# Fitting a minibinder to a helix and its neighboring loops

How can a binder cover the nonpolar parts of a surface that also carries charges of both signs? Burying hydrocarbon is generally favorable, but stripping water from a charge is costly unless a partner replaces it. Our target, an aminopeptidase P family protein from Pseudomonadota, poses this problem along a helix and the loops beside it. All structures and binding outcomes here are computed, and none is measured.

Target sequence: MTGGTAKADSPLAVLPFDRAELKRRVSRVLAEMADRGADLLLVDQIDSLAYLTGYAHSGARYQGALISPLGDVTLLIRSADQFGAQRQATMDAFVTFDDHKDEIALLAGLIRDSGAKTLAIETDSHFLTIERYERLQTENPGLKFIDFGKVIWEHRLIKSPAEIEALRRACAIADAAIQAGTDAIAVGRSEREPAIATYRKAISLGADNGRVAVFGYGSTVANMHGRLGERIMQTGELYFIEAVPQVYGYSGRIARPMAVGHVSDRQRAIAQRVVEIQDEFIAAMVPGAISGEIDRVARETMLREGLKKTYPQVSAYTLGYHAVPRTSDHTRIFMPNETWALEPNMVFHVIHYCEGMPFSETVLVTQNGPVRLTQTAREIAVR

Starting binder, 64 residues: SDFFESEEEEDEFWAFLFGNPEYRDAFEDRLFDYLFGEDPEDNEEMFEAIFKSLYWLFKRAKAE

Predicted structure:
Amino acid sequence: MTGGTAKADSPLAVLPFDRAELKRRVSRVLAEMADRGADLLLVDQIDSLAYLTGYAHSGARYQGALISPLGDVTLLIRSADQFGAQRQATMDAFVTFDDHKDEIALLAGLIRDSGAKTLAIETDSHFLTIERYERLQTENPGLKFIDFGKVIWEHRLIKSPAEIEALRRACAIADAAIQAGTDAIAVGRSEREPAIATYRKAISLGADNGRVAVFGYGSTVANMHGRLGERIMQTGELYFIEAVPQVYGYSGRIARPMAVGHVSDRQRAIAQRVVEIQDEFIAAMVPGAISGEIDRVARETMLREGLKKTYPQVSAYTLGYHAVPRTSDHTRIFMPNETWALEPNMVFHVIHYCEGMPFSETVLVTQNGPVRLTQTAREIAVR
Amino acid sequence: SDFFESEEEEDEFWAFLFGNPEYRDAFEDRLFDYLFGEDPEDNEEMFEAIFKSLYWLFKRAKAE
Repeated sequence: MTGGTAKADSPLAVLPFDRAELKRRVSRVLAEMADRGADLLLVDQIDSLAYLTGYAHSGARYQGALISPLGDVTLLIRSADQFGAQRQATMDAFVTFDDHKDEIALLAGLIRDSGAKTLAIETDSHFLTIERYERLQTENPGLKFIDFGKVIWEHRLIKSPAEIEALRRACAIADAAIQAGTDAIAVGRSEREPAIATYRKAISLGADNGRVAVFGYGSTVANMHGRLGERIMQTGELYFIEAVPQVYGYSGRIARPMAVGHVSDRQRAIAQRVVEIQDEFIAAMVPGAISGEIDRVARETMLREGLKKTYPQVSAYTLGYHAVPRTSDHTRIFMPNETWALEPNMVFHVIHYCEGMPFSETVLVTQNGPVRLTQTAREIAVR
Repeated sequence: SDFFESEEEEDEFWAFLFGNPEYRDAFEDRLFDYLFGEDPEDNEEMFEAIFKSLYWLFKRAKAE
């Protein structure tokens, strides 16, 4: 067998997952279907669909998969997207609909033809609208519907080696992109110039289409997710960039503050102290540690030292695959009352900030402790 | 084995399985991979999953 030969039905290297990994994921889903008493599962949440099949096209009005109790996966897609599905998904079996057809009527028919008595659904799916759900009920009298809950989100918490590699690549892009944006900070420039530089760098290095970064200015949280404006950067102003590029839908994230022309000794001392507190937070992220205990230490320290007057935000949240309309994954969060324990191969975006100076990292939990996947120097840049 | 509630249940399960060619084939394919395949930990997990699914289908069919 010659090396480097990809499978004929996969467009080679486009998907980070091999068929064995996808089959393992489906097998875990089968076990849960049995526990819940479901003899068919509908997956039309794009995040879950991509995880189980490798198919991630979100531009169609509908797409989904039906999973049988024997592990057979039938992909339902728009006929115009058939070529894209063959390049992305590893499933051999799919059913298509033309644009003039009723895709929900077709789906209802597939469900009837399966003979299923109990259908599991993901009730948080943006594509299973109330109207569509009611159509499935009407078209399948007697069918019992049950919620599959967060089963697939929970499975996604533990990253495979291929998922970690996608996240490492996304983080390398994030580091390069935030550096390019930082280099474009200068007195007299439009605030749009760092944004252009950030986006250009991320795209040039292979980031997915779509959102690459969030930009903000000033010392208040009100500007954390603001729109780009027409400000001309002036000496003494604070800006920040949060780079969030994706590779195969996996986002690597990093945030840094930038001072224009000058930073005060007080600001530099505050930034240093935030990084020190975050160092202790990250160092505690070992397997078995309780998330709420880690969070309380950092949160209480920042409040006690007067770095924040209030602290309503999460300190960290899960990273992995997610698609529009989602911008983040909160399957696990760090808040003081959380009781869940860290496990190896979980990945988090860790964020601590004060007075417009955010510092954030992408952190992988390993068997041997936490590893930062982002490497940009942890200091306030002065341009 | 001790998984089943009784020898009678176990006998009924095998009759159910072998009376449904689709179920039998799914079981045997994963069993073959488990016993003879290259990836023992993965193949064991997949075998356990299909067995659990088939056992649940058996219990539902019996209750009907």

In the starting model, the binder's third helix runs from target K23, R24 and R28, past A31 and A34, to D35 and D39. Its second and third helices both meet the target loop that holds P69 and L70. Each step mutates the best design so far, called the reference, and is judged against it.

## Step 1: L57Y

Binder L57, in the third helix, rests against target P69. Taken on its own, L57Y is predicted to disfavor binding. The variant has no reliable bound model, so its contacts are unknown. Tyrosine may be too long or too polar for the space beside the proline. The reference keeps leucine.

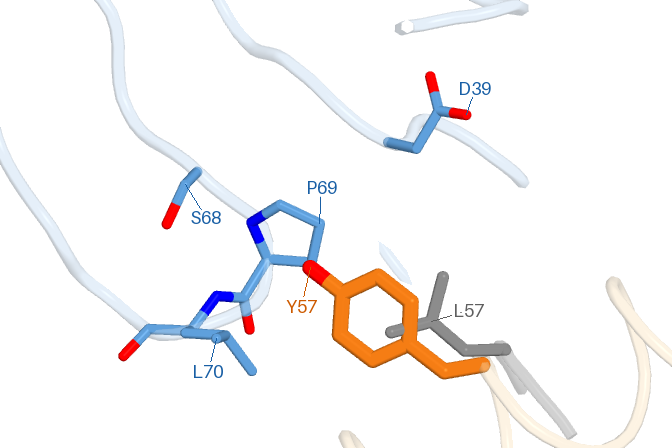
L57Y is laid onto the reference pose near target D39, S68, P69 and L70, with the old side chain gray, the new one orange and target residues blue. The close-ups each come from a single predicted structure, whose polar contacts are dashed; the text follows the consensus of the predictions, so the two can differ.

## Step 2: R60Y

Binder R60, late in the third helix, forms a salt bridge with target D39. Predicted binding strength for the R60Y variant is lower than for the reference. Its placement on the target is uncertain, but neutral tyrosine cannot replace an ion pair, which plausibly accounts for the loss. Arginine stays.

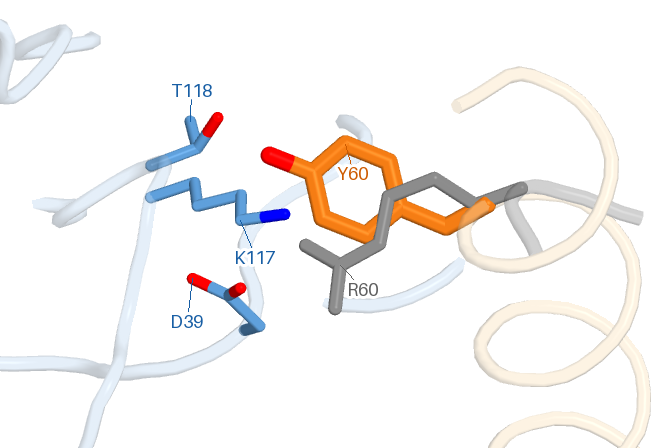
R60Y is shown with target D39, K117 and T118.

## Step 3: E22N/E64W

Binder E22, in the second helix, touches target L70, while the terminal E64 pairs with target K117. With E22N/E64W in place, modelled binding is weaker than for the reference, and no dependable pose emerges. Both mutations remove a negative charge. Losing the K117 salt bridge is one possible cause, although the two effects cannot be separated. Neither mutation is kept.

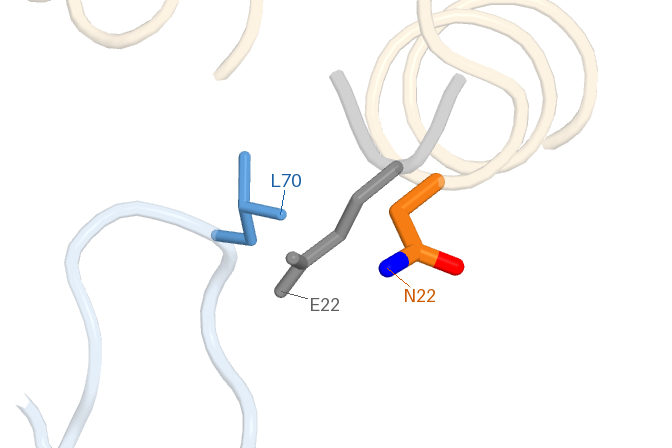
E22N is shown beside target L70.

## Step 4: D42Y/E45Y

Early in the third helix, binder D42 and E45 form salt bridges with target R24 and R28, respectively. With D42Y/E45Y, the computed affinity falls. The binder can no longer be placed with confidence. Two bulky rings may fit poorly while giving up two ion pairs, but either mutation could dominate. The starting design remains the reference.

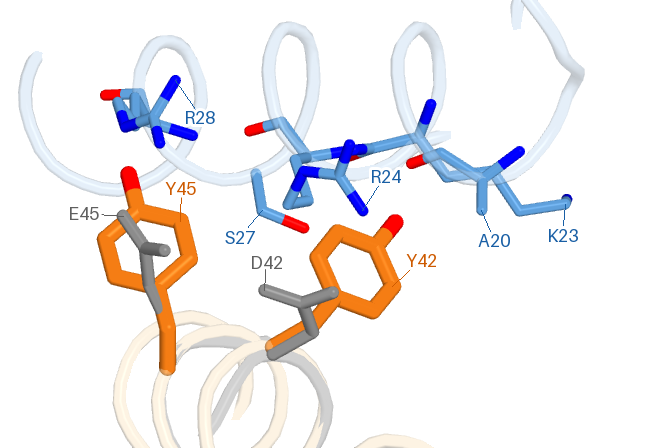
D42Y/E45Y is laid onto the reference pose near target A20, K23, R24, S27 and R28.

## Step 5: E45L/W56M

Binder E45 pairs with target R28, and binder W56 covers target A34, G37, A38 and D39, where the helix gives way to a loop. Taken as a pair, E45L/W56M is predicted to favor binding, and the variant becomes the reference.

L45 lies against target R24 and R28, whose side chains offer hydrocarbon stems as well as charges. M56 retains the tryptophan's partners except A38. Between these sites, binder A49 gains target L30 and A31, and binder S53 gains L30. Binder A26, M46 and K52 lose contact with target L70, S27 and A31, respectively. The helix may be settling more snugly at its middle, though neither mutation can be credited alone.

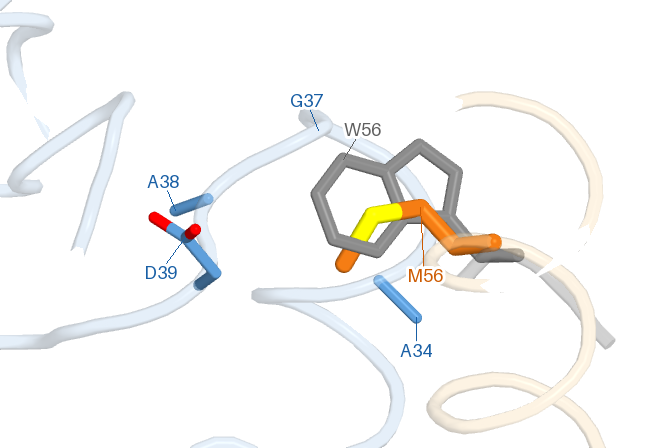
W56M is shown with target A34, G37, A38 and D39.

## Step 6: K52R/M56Q

Binder K52 forms a salt bridge with target D35, and one turn along, M56 meets target A34, G37 and D39. Predicted binding strength for K52R/M56Q is far lower than for the reference, and the bound geometry is unreliable. Arginine preserves the charge but changes its shape and reach, while glutamine puts a polar amide where a nonpolar side chain sat. Either could disturb the fit, and both are discarded.

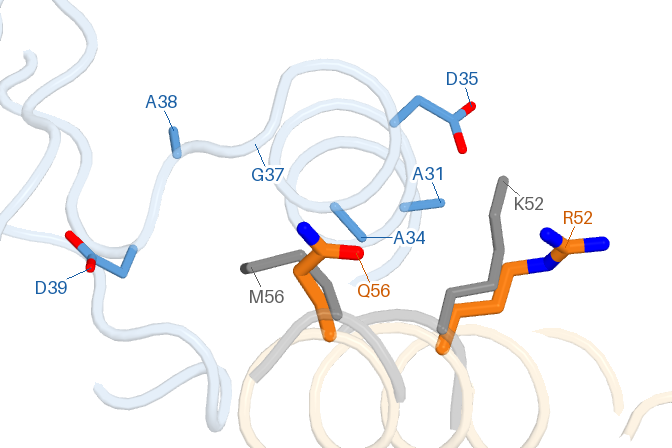
K52R/M56Q is shown with target A31, A34, D35 and the loop from G37 to D39.

## Step 7: A49I

Binder A49, midway along the third helix, faces target S27, L30 and A31. With A49I in place, computed binding is much weaker than for the reference. There is no trustworthy pose to inspect. The helices probably approach so closely here that a methyl group fits but a branched side chain pushes them apart. Alanine is retained.

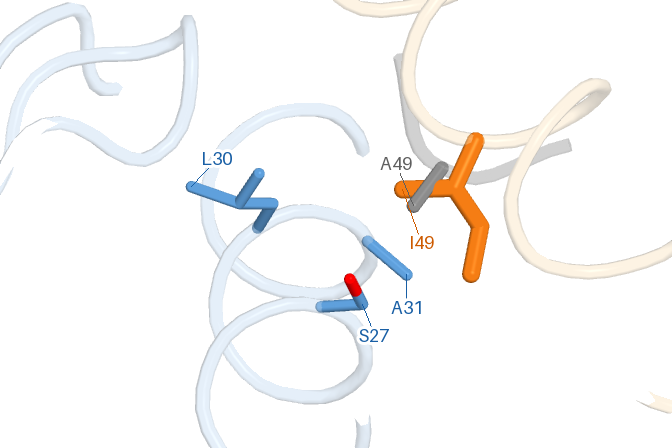
A49I is shown with target S27, L30 and A31.

## Step 8: A49Y/L54I

Binder A49 again starts against target S27, L30 and A31, while binder L54 only grazes target L70. With A49Y/L54I, the predicted affinity falls sharply, and the complex is too uncertain to assign contacts. Crowding at position 49 would agree with step 7, although L54I may also contribute. The reference is unchanged.

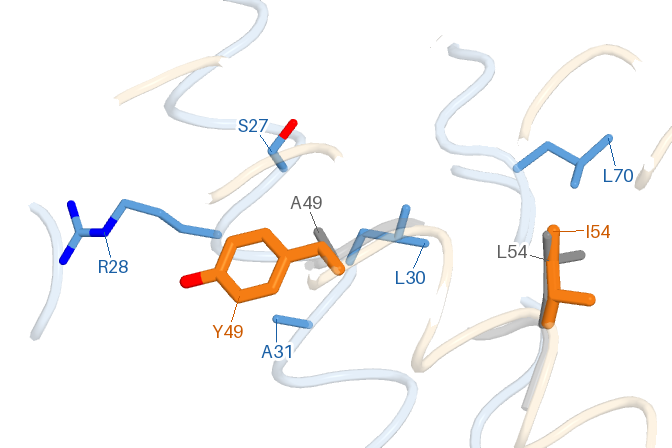
A49Y/L54I is laid onto the reference pose near target S27, R28, L30, A31 and L70.

## Step 9: D42P

Binder D42, near the start of the third helix, makes a salt bridge with target R24. Taken on its own, D42P appears in the prediction to favor binding, and it is carried forward.

P42 sits against target A20 and K23, and neighboring binder E41 takes over the R24 salt bridge. Binder A26 regains target L70, and binder E22 is no longer close to the like charge of target D72, although binder L45 loses target R28. Proline is often tolerated in a helix's first turn, where its missing amide hydrogen costs little. Here it may steady the backbone and add nonpolar contact while R24 keeps an acidic partner.

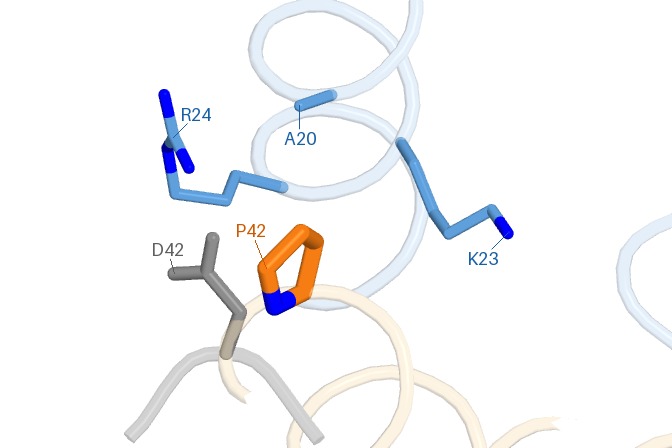
D42P is shown with target A20, K23 and R24.

## Step 10: P42D/L54I

Binder P42 contacts target A20 and K23, and binder L54 lies at the fringe of target L70. Modelled binding strength for P42D/L54I is lower than for the reference, so neither mutation is adopted.

D42 recovers its salt bridge with target R24, I54 makes fuller contact with L70, and binder L45 regains target R28. However, binder E41 loses R24, and binder N43 loses a hydrogen bond to target K23. Given step 9, removing the proline is the likely cause, while the separate effect of L54I remains unknown.

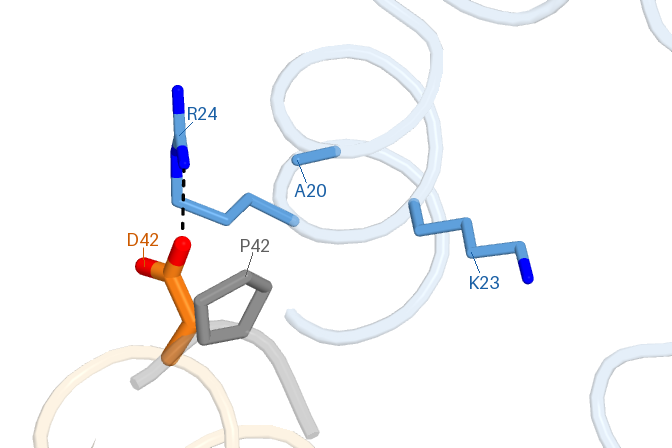
P42D is shown with target A20, K23 and R24.

## Step 11: N43E

Binder N43, next to the proline, hydrogen-bonds to target K23. With N43E in place, binding is expected to be weaker than for the reference. E43 does form a salt bridge with K23, but that lysine now also lies close to the positive binder R30. Repulsion, together with the cost of dehydrating a carboxylate, may outweigh the new attraction. Asparagine stays.

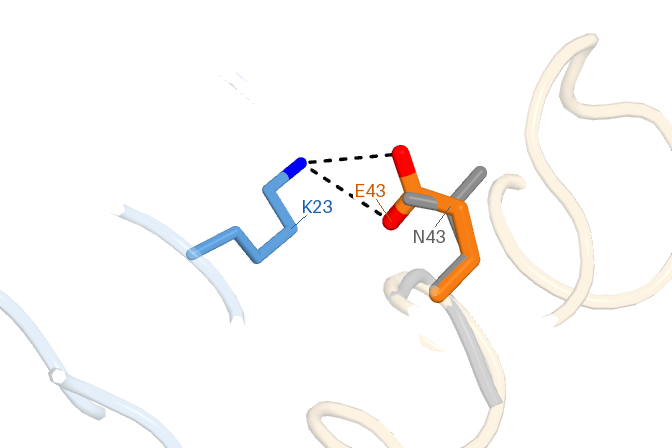
N43E is shown beside target K23.

## Step 12: K52M

In the current reference, binder K52 lies along target A31 and A34 and ends in a salt bridge with D35. With K52M, the computed affinity falls. Methionine merely brushes A34 and cannot form the ion pair. Lysine seems to do two jobs, covering the alanines with its stem and meeting the aspartate with its tip, and the reference keeps it.

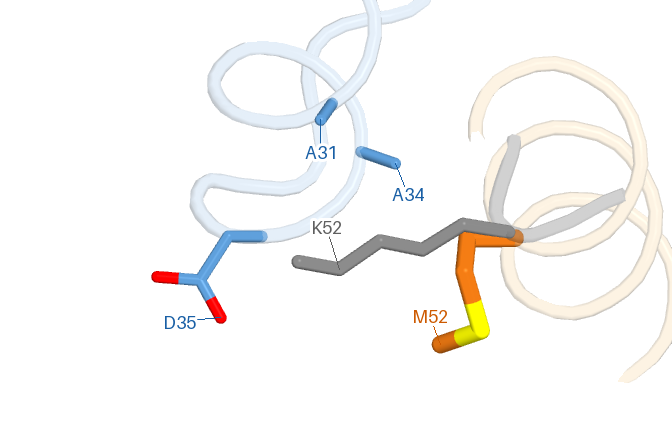
K52M is shown with target A31, A34 and D35.

## Step 13: I50L

Binder I50, in the third helix, leans on target L70. Taken on its own, I50L is predicted to favor binding, and the variant becomes the reference. L50 touches the same partner, so the contacts do not explain the gain. Leucine's greater helix propensity or its different branching may be responsible.

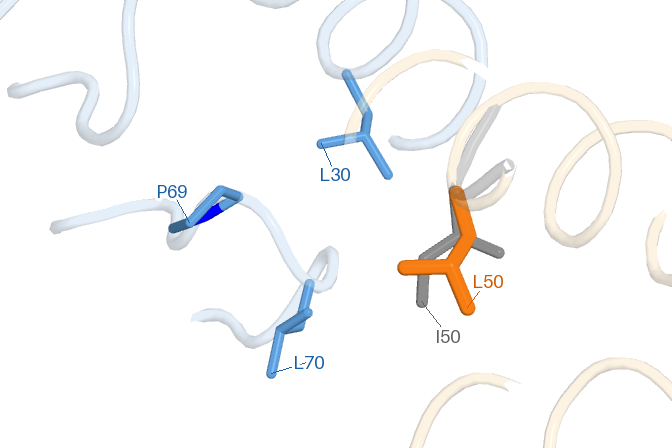
I50L is shown with target L30, P69 and L70.

## Step 14: K52L

Binder K52 still spans target A31 and A34 and pairs with D35. Predicted binding strength for the K52L variant is lower than for the reference. Leucine makes only glancing contact with the alanines and offers D35 no charge. As with methionine, a nonpolar side chain apparently cannot replace lysine's combination of reach and charge. The mutation is dropped.

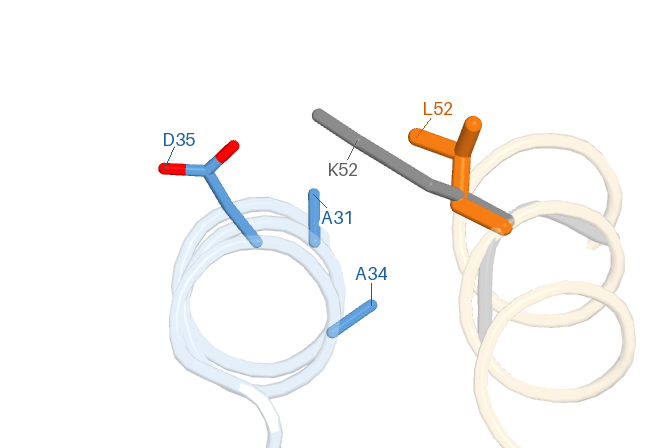
K52L is shown with target A31, A34 and D35.

## What the target asks of a binder

The best design is the step 13 variant, which carries D42P/E45L/I50L/W56M. Its modelled interface is confident, and it is predicted to bind far better than the starting design.

Final sequence: SDFFESEEEEDEFWAFLFGNPEYRDAFEDRLFDYLFGEDPEPNELMFEALFKSLYMLFKRAKAE

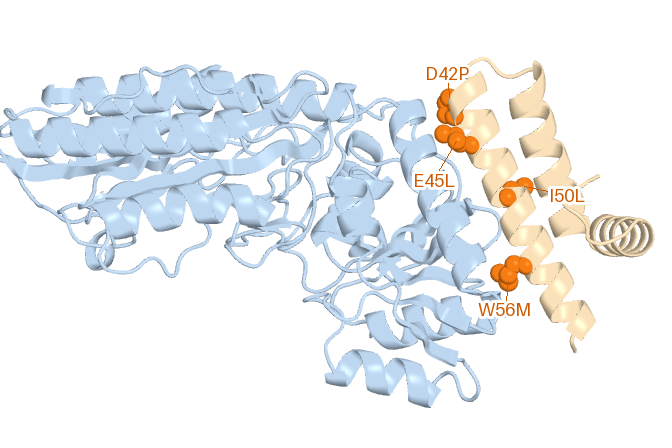
The final complex is shown with the target pale blue, the binder pale orange and the side chains that differ from the start as orange spheres.

The predictions favor a helix with a close-fitting, largely nonpolar center. Binder position 49 is best left as alanine against target S27, L30 and A31, while leucines at 50 and 57 suit target L70 and P69. Binder L45 and M56 flank this center and are supported as a pair. Binder S53, which hydrogen-bonds to the P69 backbone, and Y23 and A26, which touch L70, belong to the interface but are untested.

Around the center, the predictions favor proline at binder 42, neutral asparagine at 43, and positive K52 and R60 opposite target D35 and D39. Binder E41 and E64 supply acidic partners for target R24 and K117. The predictions argue against bulk at 49, tyrosine at 57 or 60, and nonpolar replacements at 52. They also suggest judging each salt bridge by its surroundings, since a new ion pair can bring like charges together nearby.